Mutations in a nanobody directed at a DUF732 domain-containing protein

A tryptophan in a loop between a strand and a helix is the most distinctive residue of the site considered here. The target is a DUF732 domain-containing protein from Pseudonocardiaceae, possibly represented by a single domain, and the binder is a nanobody of 126 residues. All structures are computed, and every effect on binding is predicted from those modelled interfaces rather than measured.

Target sequence: MSTTTRRLLSACVLASTLFPLVGAPAMADTVTGVYHGSGYSDWGFAIHYARAQAGQRAAADGFAYEDCVETETVIRMFEAHVTWECTRET

Starting nanobody sequence: QVQLVESGGGLVQAGGSLRLSCAASGRTSSIDAVGWFRQAPGKEREIVGAIILATRITYYADSVRGRVTISRDYAQNTVYLQMNSLKPEDTAVYYCAAARIVTDSSGFVRPRPVYWGQGTQVTVSS

Numbering is sequential along each chain and follows no antibody scheme. On the target, a strand from Ser38 to Tyr40 leads through the loop of Ser41, Asp42, Trp43 and Gly44 into a helix bearing Phe45, His48, Tyr49 and Gln53. The starting binder surrounds Trp43 with residues from its framework and all three binding loops (CDRs). Its CDR2 meets Phe45 and His48, while CDR3 runs along the strand and reaches Tyr49 and Gln53. Each round mutates the best design so far, initially the starting nanobody.

Round 1 combines Gly35Asn in CDR1 with Ile52Met and Ile57Met in CDR2, and we would expect this variant to bind more weakly than the starting design. Beforehand, Gly35 only grazes the target's Trp43, while Ile52 rests on Phe45 and Ile57 on His48. The variant cannot be placed reliably on the target, so its contacts are unknown. Asparagine may crowd the tryptophan, or flexible methionines may fit the helix less well than branched isoleucines. The mutations are dropped.

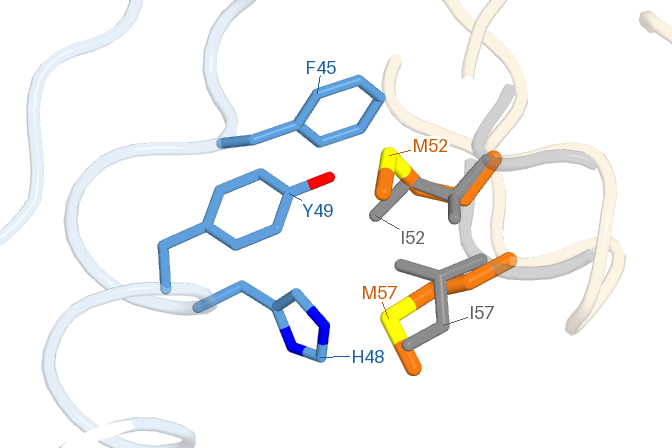
Ile52Met and Ile57Met are laid onto the earlier pose near Phe45, His48 and Tyr49, with old side chains gray, new ones orange and target residues blue. Each close-up shows one of several predicted models, with close polar atoms joined by dashes; the text goes by what most predictions agree on, which may be fewer bonds.

In round 2 the binder is altered by Phe108Ile in CDR3, and its predicted grip stays about as it was. Phenylalanine lies against the target's Ser38 and Tyr40, whereas isoleucine finds no lasting contact. The ring therefore seems to contribute little in this setting. Phe108 stays.

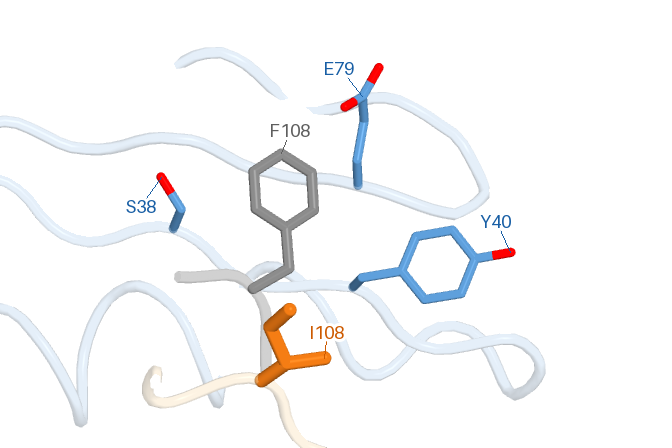
Phe108Ile is shown with the target's Ser38, Tyr40 and Glu79.

Round 3 examines Ala50Gly, Ile57Ser and Tyr59Met, all in CDR2, and the result is a predicted loss of binding relative to the best design so far. Originally Ala50 touches the target's Trp43 and Phe45, Ile57 touches His48, and Tyr59 spans Trp43, Gly44 and Phe45. No dependable pose emerges for the variant. Together the mutations strip nonpolar surface from a face that meets aromatic rings, a plausible cause that cannot be assigned to any one of them. None is kept.

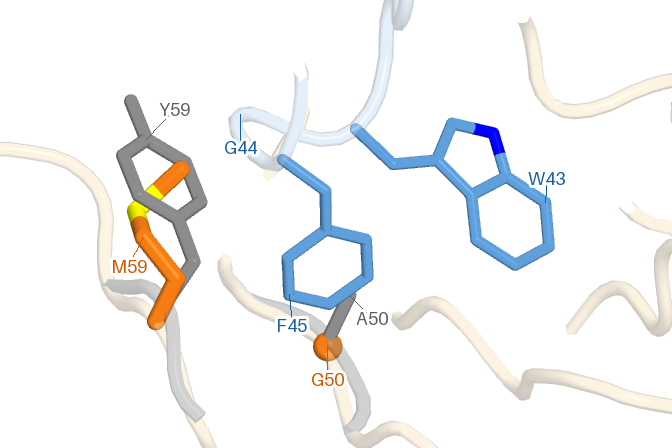
Tyr59Met and Ala50Gly are overlaid on the earlier pose beside the target's Trp43, Gly44 and Phe45.

With Ala50Lys, Tyr59Gly and Gly107Lys in round 4, the binder is expected to bind less tightly. Ala50 and Tyr59 had flanked the target's Trp43 and Phe45, and the backbone of Gly107 in CDR3 had hydrogen-bonded to Gln53. The new arrangement is again uncertain. A long, charged lysine is probably hard to accommodate where a methyl group sat against aromatic rings, although the other mutations may contribute. The starting design stands.

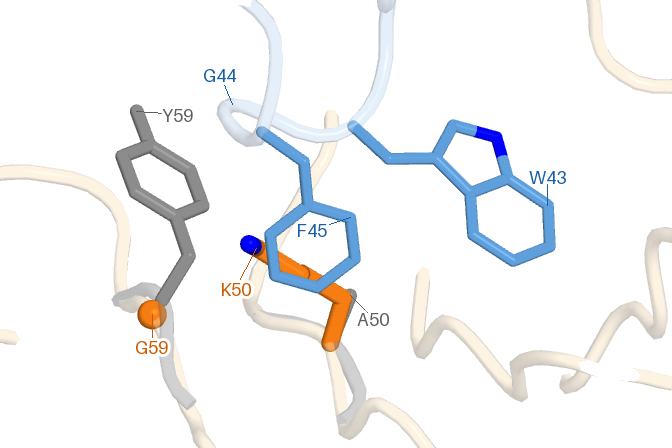
Ala50Lys and Tyr59Gly are superposed on the earlier pose with the target's Trp43, Gly44 and Phe45.

Round 5 introduces Ala33Pro in CDR1, and modelled binding moves neither clearly up nor down. Alanine contacts the target's Trp43, and the proline ring reaches Phe45 as well. Elsewhere, the binder's Ile57 gains Phe45, the Pro111 backbone hydrogen-bonds to Trp43, and Arg112 forms a salt bridge with Asp42, while Val109 loses Tyr49. These rearrangements bring no evident net benefit, and the mutation is not adopted.

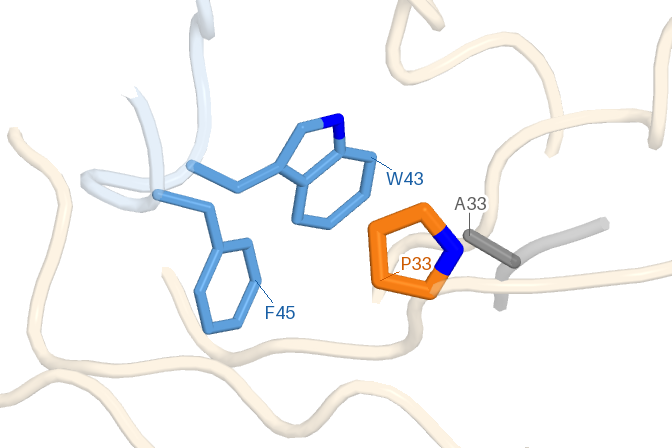
Ala33Pro is shown beside the target's Trp43 and Phe45.

In round 6, Pro111Glu in CDR3 makes for a much better binder by prediction. Proline only brushes the target's Tyr40 and Ser41. Glutamate hydrogen-bonds to Ser41 and Tyr49 and lies against both, as well as Trp43 and Phe45, although the binder's Phe108 loses Tyr40. The likely explanation is that glutamate reaches between loop and helix and offers its carboxylate to hydroxyl groups that a proline side chain cannot bond with. This variant becomes the best design so far.

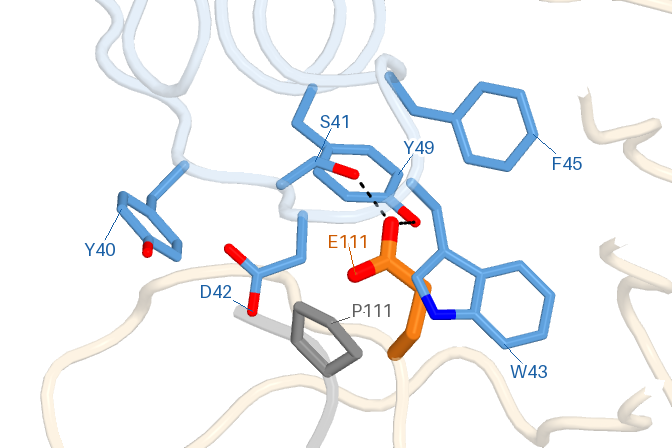
Pro111Glu is shown among the target's Tyr40, Ser41, Asp42, Trp43, Phe45 and Tyr49.

For the round 7 variant, which adds Ala33Pro, Ser106Tyr and Phe108Ile, we would expect binding far stronger than that of the best design so far. Pro33 again extends contact from the target's Trp43 to Phe45. Ile108 now covers Ser38, Gly39 and Tyr40, where phenylalanine met only Ser38, and position 106 in CDR3 has no persistent contact as either residue. The binder's Val109 gains backbone hydrogen bonds with Ser38 and Tyr40 and a contact with Gln53, while Glu111 loses Phe45.

CDR3 thus appears to pair more fully with the target's strand. Ala33Pro and Phe108Ile were each about neutral before Glu111 was present, so the gain could reflect their combination, the new background or Tyr106. All three mutations are carried forward.

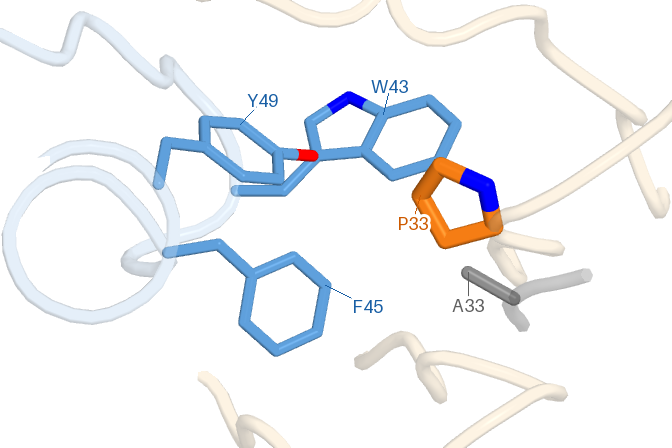
Ala33Pro is shown with the target's Trp43, Phe45 and Tyr49.

Round 8 alters CDR3 by Arg110Asp, and the predicted grip loosens greatly. Arginine lies against the target's Tyr40, whereas aspartate holds no regular contact. The binder's Ile52 shifts from His48 to Tyr49, Tyr59 loses Trp43 and Ile101 loses Tyr49, although the Glu111 backbone gains a hydrogen bond to Trp43. A long, positively charged side chain suits an aromatic ring, and its removal seems to unsettle the wider interface. Arg110 is retained.

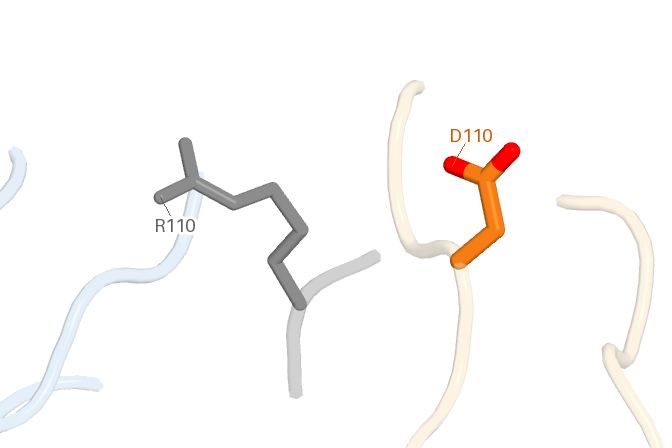
Arg110Asp is shown with the old binder laid onto the new pose and no target residue close enough to draw.

Round 9 examines Ile51Gly and Ile52Val in CDR2 together with Glu111Ile, and the result is a large predicted loss of binding. Ile51 had been marginally in contact with the target's Phe45, and Ile52 had rested on Phe45 and His48. Glu111 had hydrogen-bonded to Ser41, Tyr49 and the backbone of Asp42 and Trp43. The variant has no trustworthy pose. An isoleucine side chain cannot make those bonds, which is a likely cause, but shrinking the CDR2 residues may also matter. The variant is discarded.

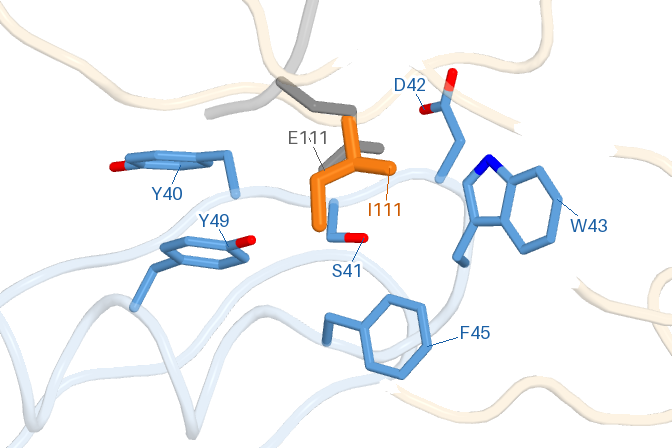
Glu111Ile is shown with the target's Tyr40, Ser41, Asp42, Trp43, Phe45 and Tyr49.

With Arg112Glu in CDR3, the round 10 binder is expected to bind more tightly. Neither residue keeps a consistent contact with the target in this background, and the salt bridge to Asp42 seen in round 5 is not there to be lost. The contacts do not explain the gain. The variant becomes the best design so far.

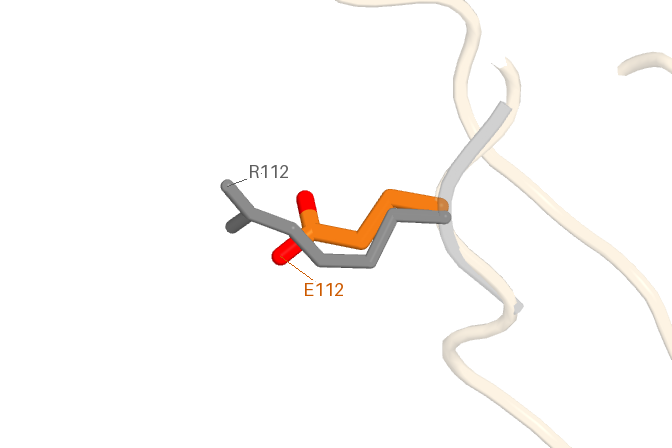
Arg112Glu is shown with no target residue near enough to be drawn.

After Gly35Asp in round 11, modelled binding moves sharply downward. Glycine scarcely meets the target's Trp43, whereas aspartate presses against it, and the binder's Tyr59 loses Gly44. The added contact probably buries a charge beside the indole ring, in space better left open. This reading also fits round 1, where the similarly sized asparagine was among the mutations. Gly35 stays.

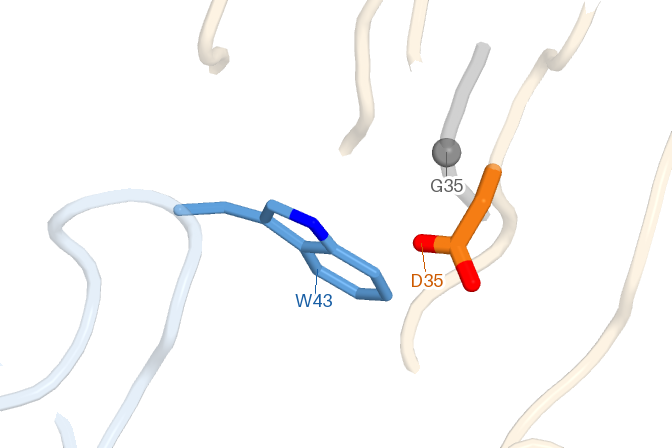
Gly35Asp is shown next to the target's Trp43.

In round 12, Ile57Phe makes for an essentially unchanged binder by prediction. Both side chains rest on the target's Phe45 and His48. This part of the helix apparently accepts either a branched or an aromatic nonpolar partner, and Ile57 is kept.

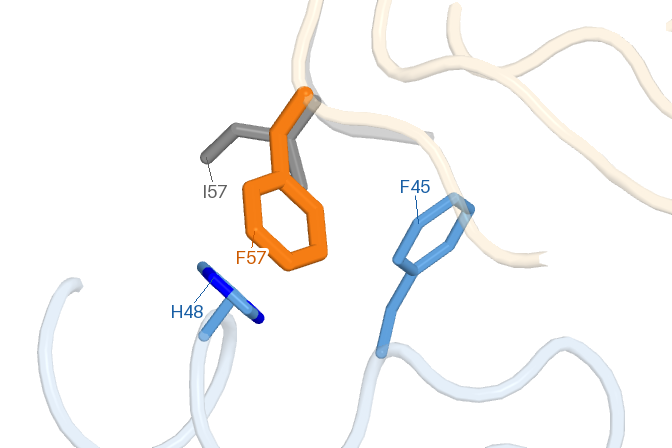
Ile57Phe is shown against the target's Phe45 and His48.

For the Arg110Ser variant of round 13, we would expect binding far weaker than that of the best design so far. Arginine's contact with the target's Tyr40 gives way to faint contacts with Tyr40 and Tyr49. The binder's Val109 loses its backbone bond with Ser38 and its contact with Gln53, and Glu111 loses its bond to the Asp42 backbone. Since neutral serine is costly too, the round 8 result is unlikely to stem from negative charge alone. Arginine seems to hold CDR3 in position, and it remains.

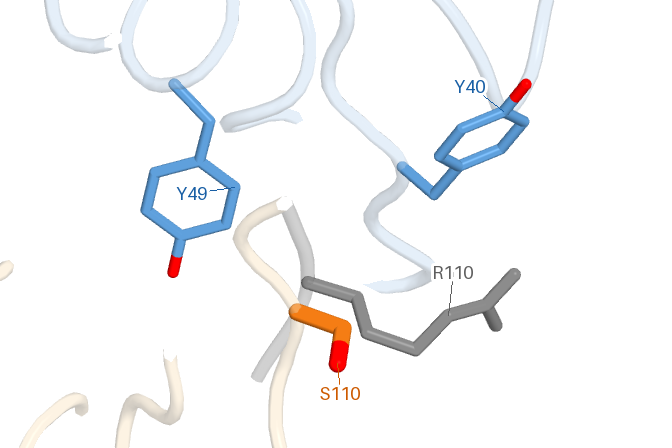
Arg110Ser is shown with the target's Tyr40 and Tyr49.

In round 14 the binder is altered by Val34Met in CDR1 and by Ile108Tyr and Val109Gly, and its predicted grip loosens. Position 34 only skims the target's Trp43 before and after. Tyr108 keeps the strand contacts, reaches Glu79 and His81, and hydrogen-bonds to Glu79. Gly109 preserves the backbone pairing with Ser38 and Tyr40 but lacks valine's contacts with Tyr49 and Gln53. The binder's Ile57 also loses His48, and Glu111 is no longer close to the like charge of Asp42. Lost packing on the helix, or a more flexible CDR3, may outweigh the gains, though no mutation is isolated. None is adopted.

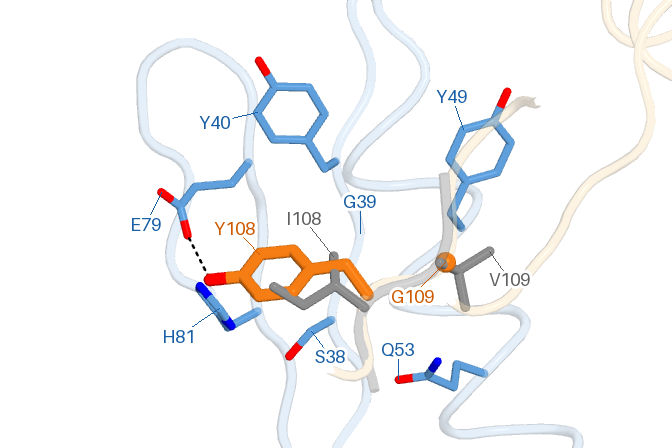
Ile108Tyr and Val109Gly are shown with the target's Ser38, Gly39, Tyr40, Tyr49, Gln53, Glu79 and His81.

Round 15 examines Pro33Ala, Ile108Phe and Glu111Pro, and the result is a large predicted loss relative to the best design so far. These reversions remove the proline beside the target's Trp43 and Phe45, the isoleucine along the strand, and the glutamate bonded to Ser41 and Tyr49. The variant's pose is unresolved. The outcome agrees with rounds 6 and 7 and suggests that Tyr106 and Glu112 cannot sustain the improvement by themselves. The reversions are rejected.

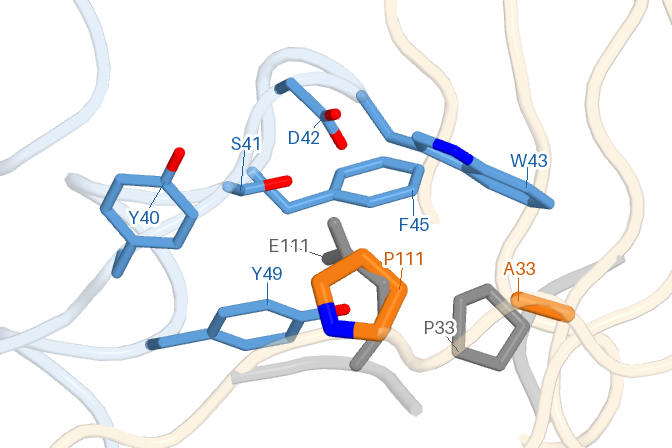
Glu111Pro and Pro33Ala are shown with the target's Tyr40, Ser41, Asp42, Trp43, Phe45 and Tyr49.

With Tyr59Asp in round 16, the binder is expected to bind about as tightly. Tyrosine spans the target's Trp43, Gly44 and Phe45, while aspartate touches only Gly44. The ring thus seems dispensable in this background, which cautions against blaming position 59 for rounds 3 and 4. With no gain, Tyr59 stays.

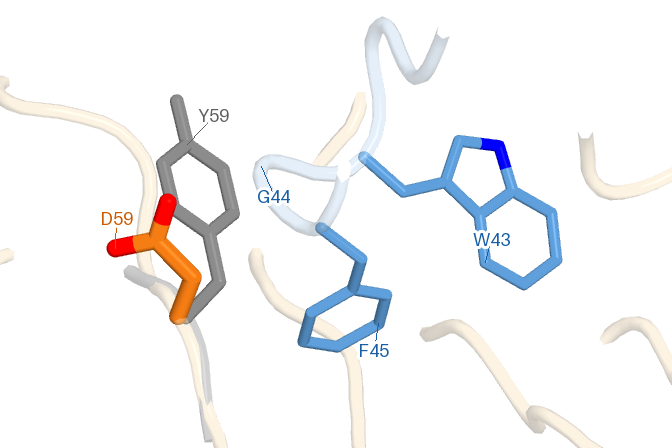
Tyr59Asp is shown beside the target's Trp43, Gly44 and Phe45.

After Pro33Leu, Ile57Thr and Glu111Ser in round 17, modelled binding moves steeply downward. Leu33 still meets the target's Trp43 and Phe45, but Thr57 keeps only His48, and the binder's Ala50 loses Trp43. Ser111 hydrogen-bonds to Ser41 and Tyr49, yet lacks glutamate's packing against Ser41 and its bond to the Asp42 backbone. Bonding to the hydroxyls is evidently not enough in this combination. Glutamate's reach may matter, as may the fit at positions 33 and 57. The mutations are dropped.

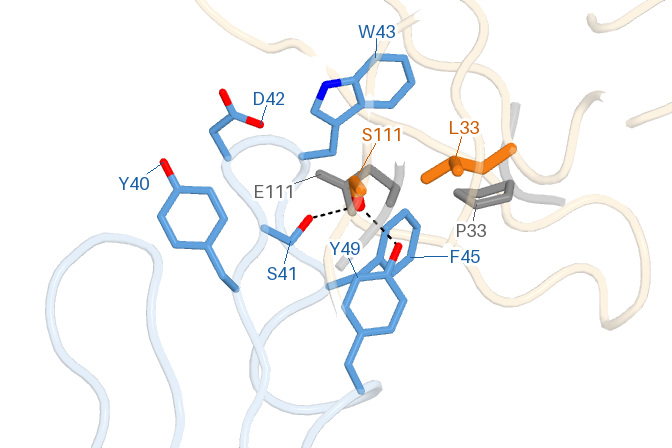
Glu111Ser and Pro33Leu are shown with the target's Tyr40, Ser41, Asp42, Trp43, Phe45 and Tyr49.

The best design overall is that of round 10, carrying Ala33Pro, Ser106Tyr, Phe108Ile, Pro111Glu and Arg112Glu. It is predicted to bind far better than the starting nanobody, and its interface is modelled with confidence.

Final nanobody sequence: QVQLVESGGGLVQAGGSLRLSCAASGRTSSIDPVGWFRQAPGKEREIVGAIILATRITYYADSVRGRVTISRDYAQNTVYLQMNSLKPEDTAVYYCAAARIVTDSYGIVREEPVYWGQGTQVTVSS

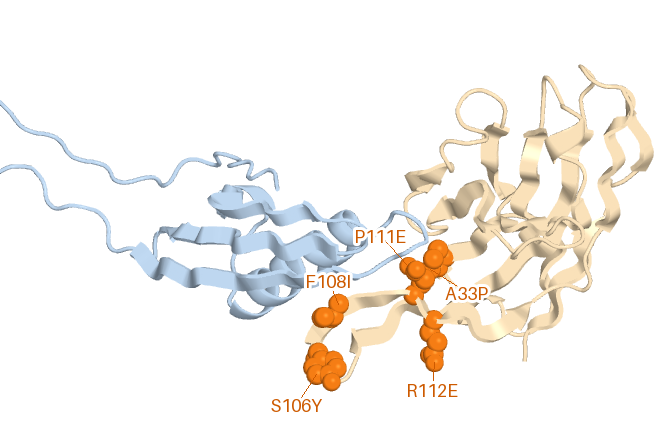
The whole final complex is shown with the target pale blue, the binder pale orange and the side chains that differ from the start as orange spheres.

The predictions favor a nonpolar pocket for the target's Trp43, lined by the binder's Pro33, Phe37, Ile47, Ala50, Ala97, Ala99 and Pro113, with glycine leaving room at 35. Several of these residues were never varied, so their role is inferred from contacts alone. Nonpolar side chains at 52 and 57 cover the target's Phe45 and His48. Position 57 accepts isoleucine or phenylalanine, and position 59 tolerates aspartate in place of tyrosine.

In CDR3, the predictions most clearly favor glutamate at 111, bonded to the target's Ser41 and Tyr49 despite the nearby charge of Asp42, and arginine at 110 against Tyr40. They also support Ile108 along the strand and Val109 pairing with its backbone while touching Tyr49 and Gln53, though this evidence comes from combined mutations. Glutamate is preferred to arginine at 112 for reasons the contacts do not reveal, and the role of Tyr106 is unsettled. The predictions argue against aspartate at 35, short side chains at 110, and combinations that remove Glu111 or remodel several CDR2 contacts at once.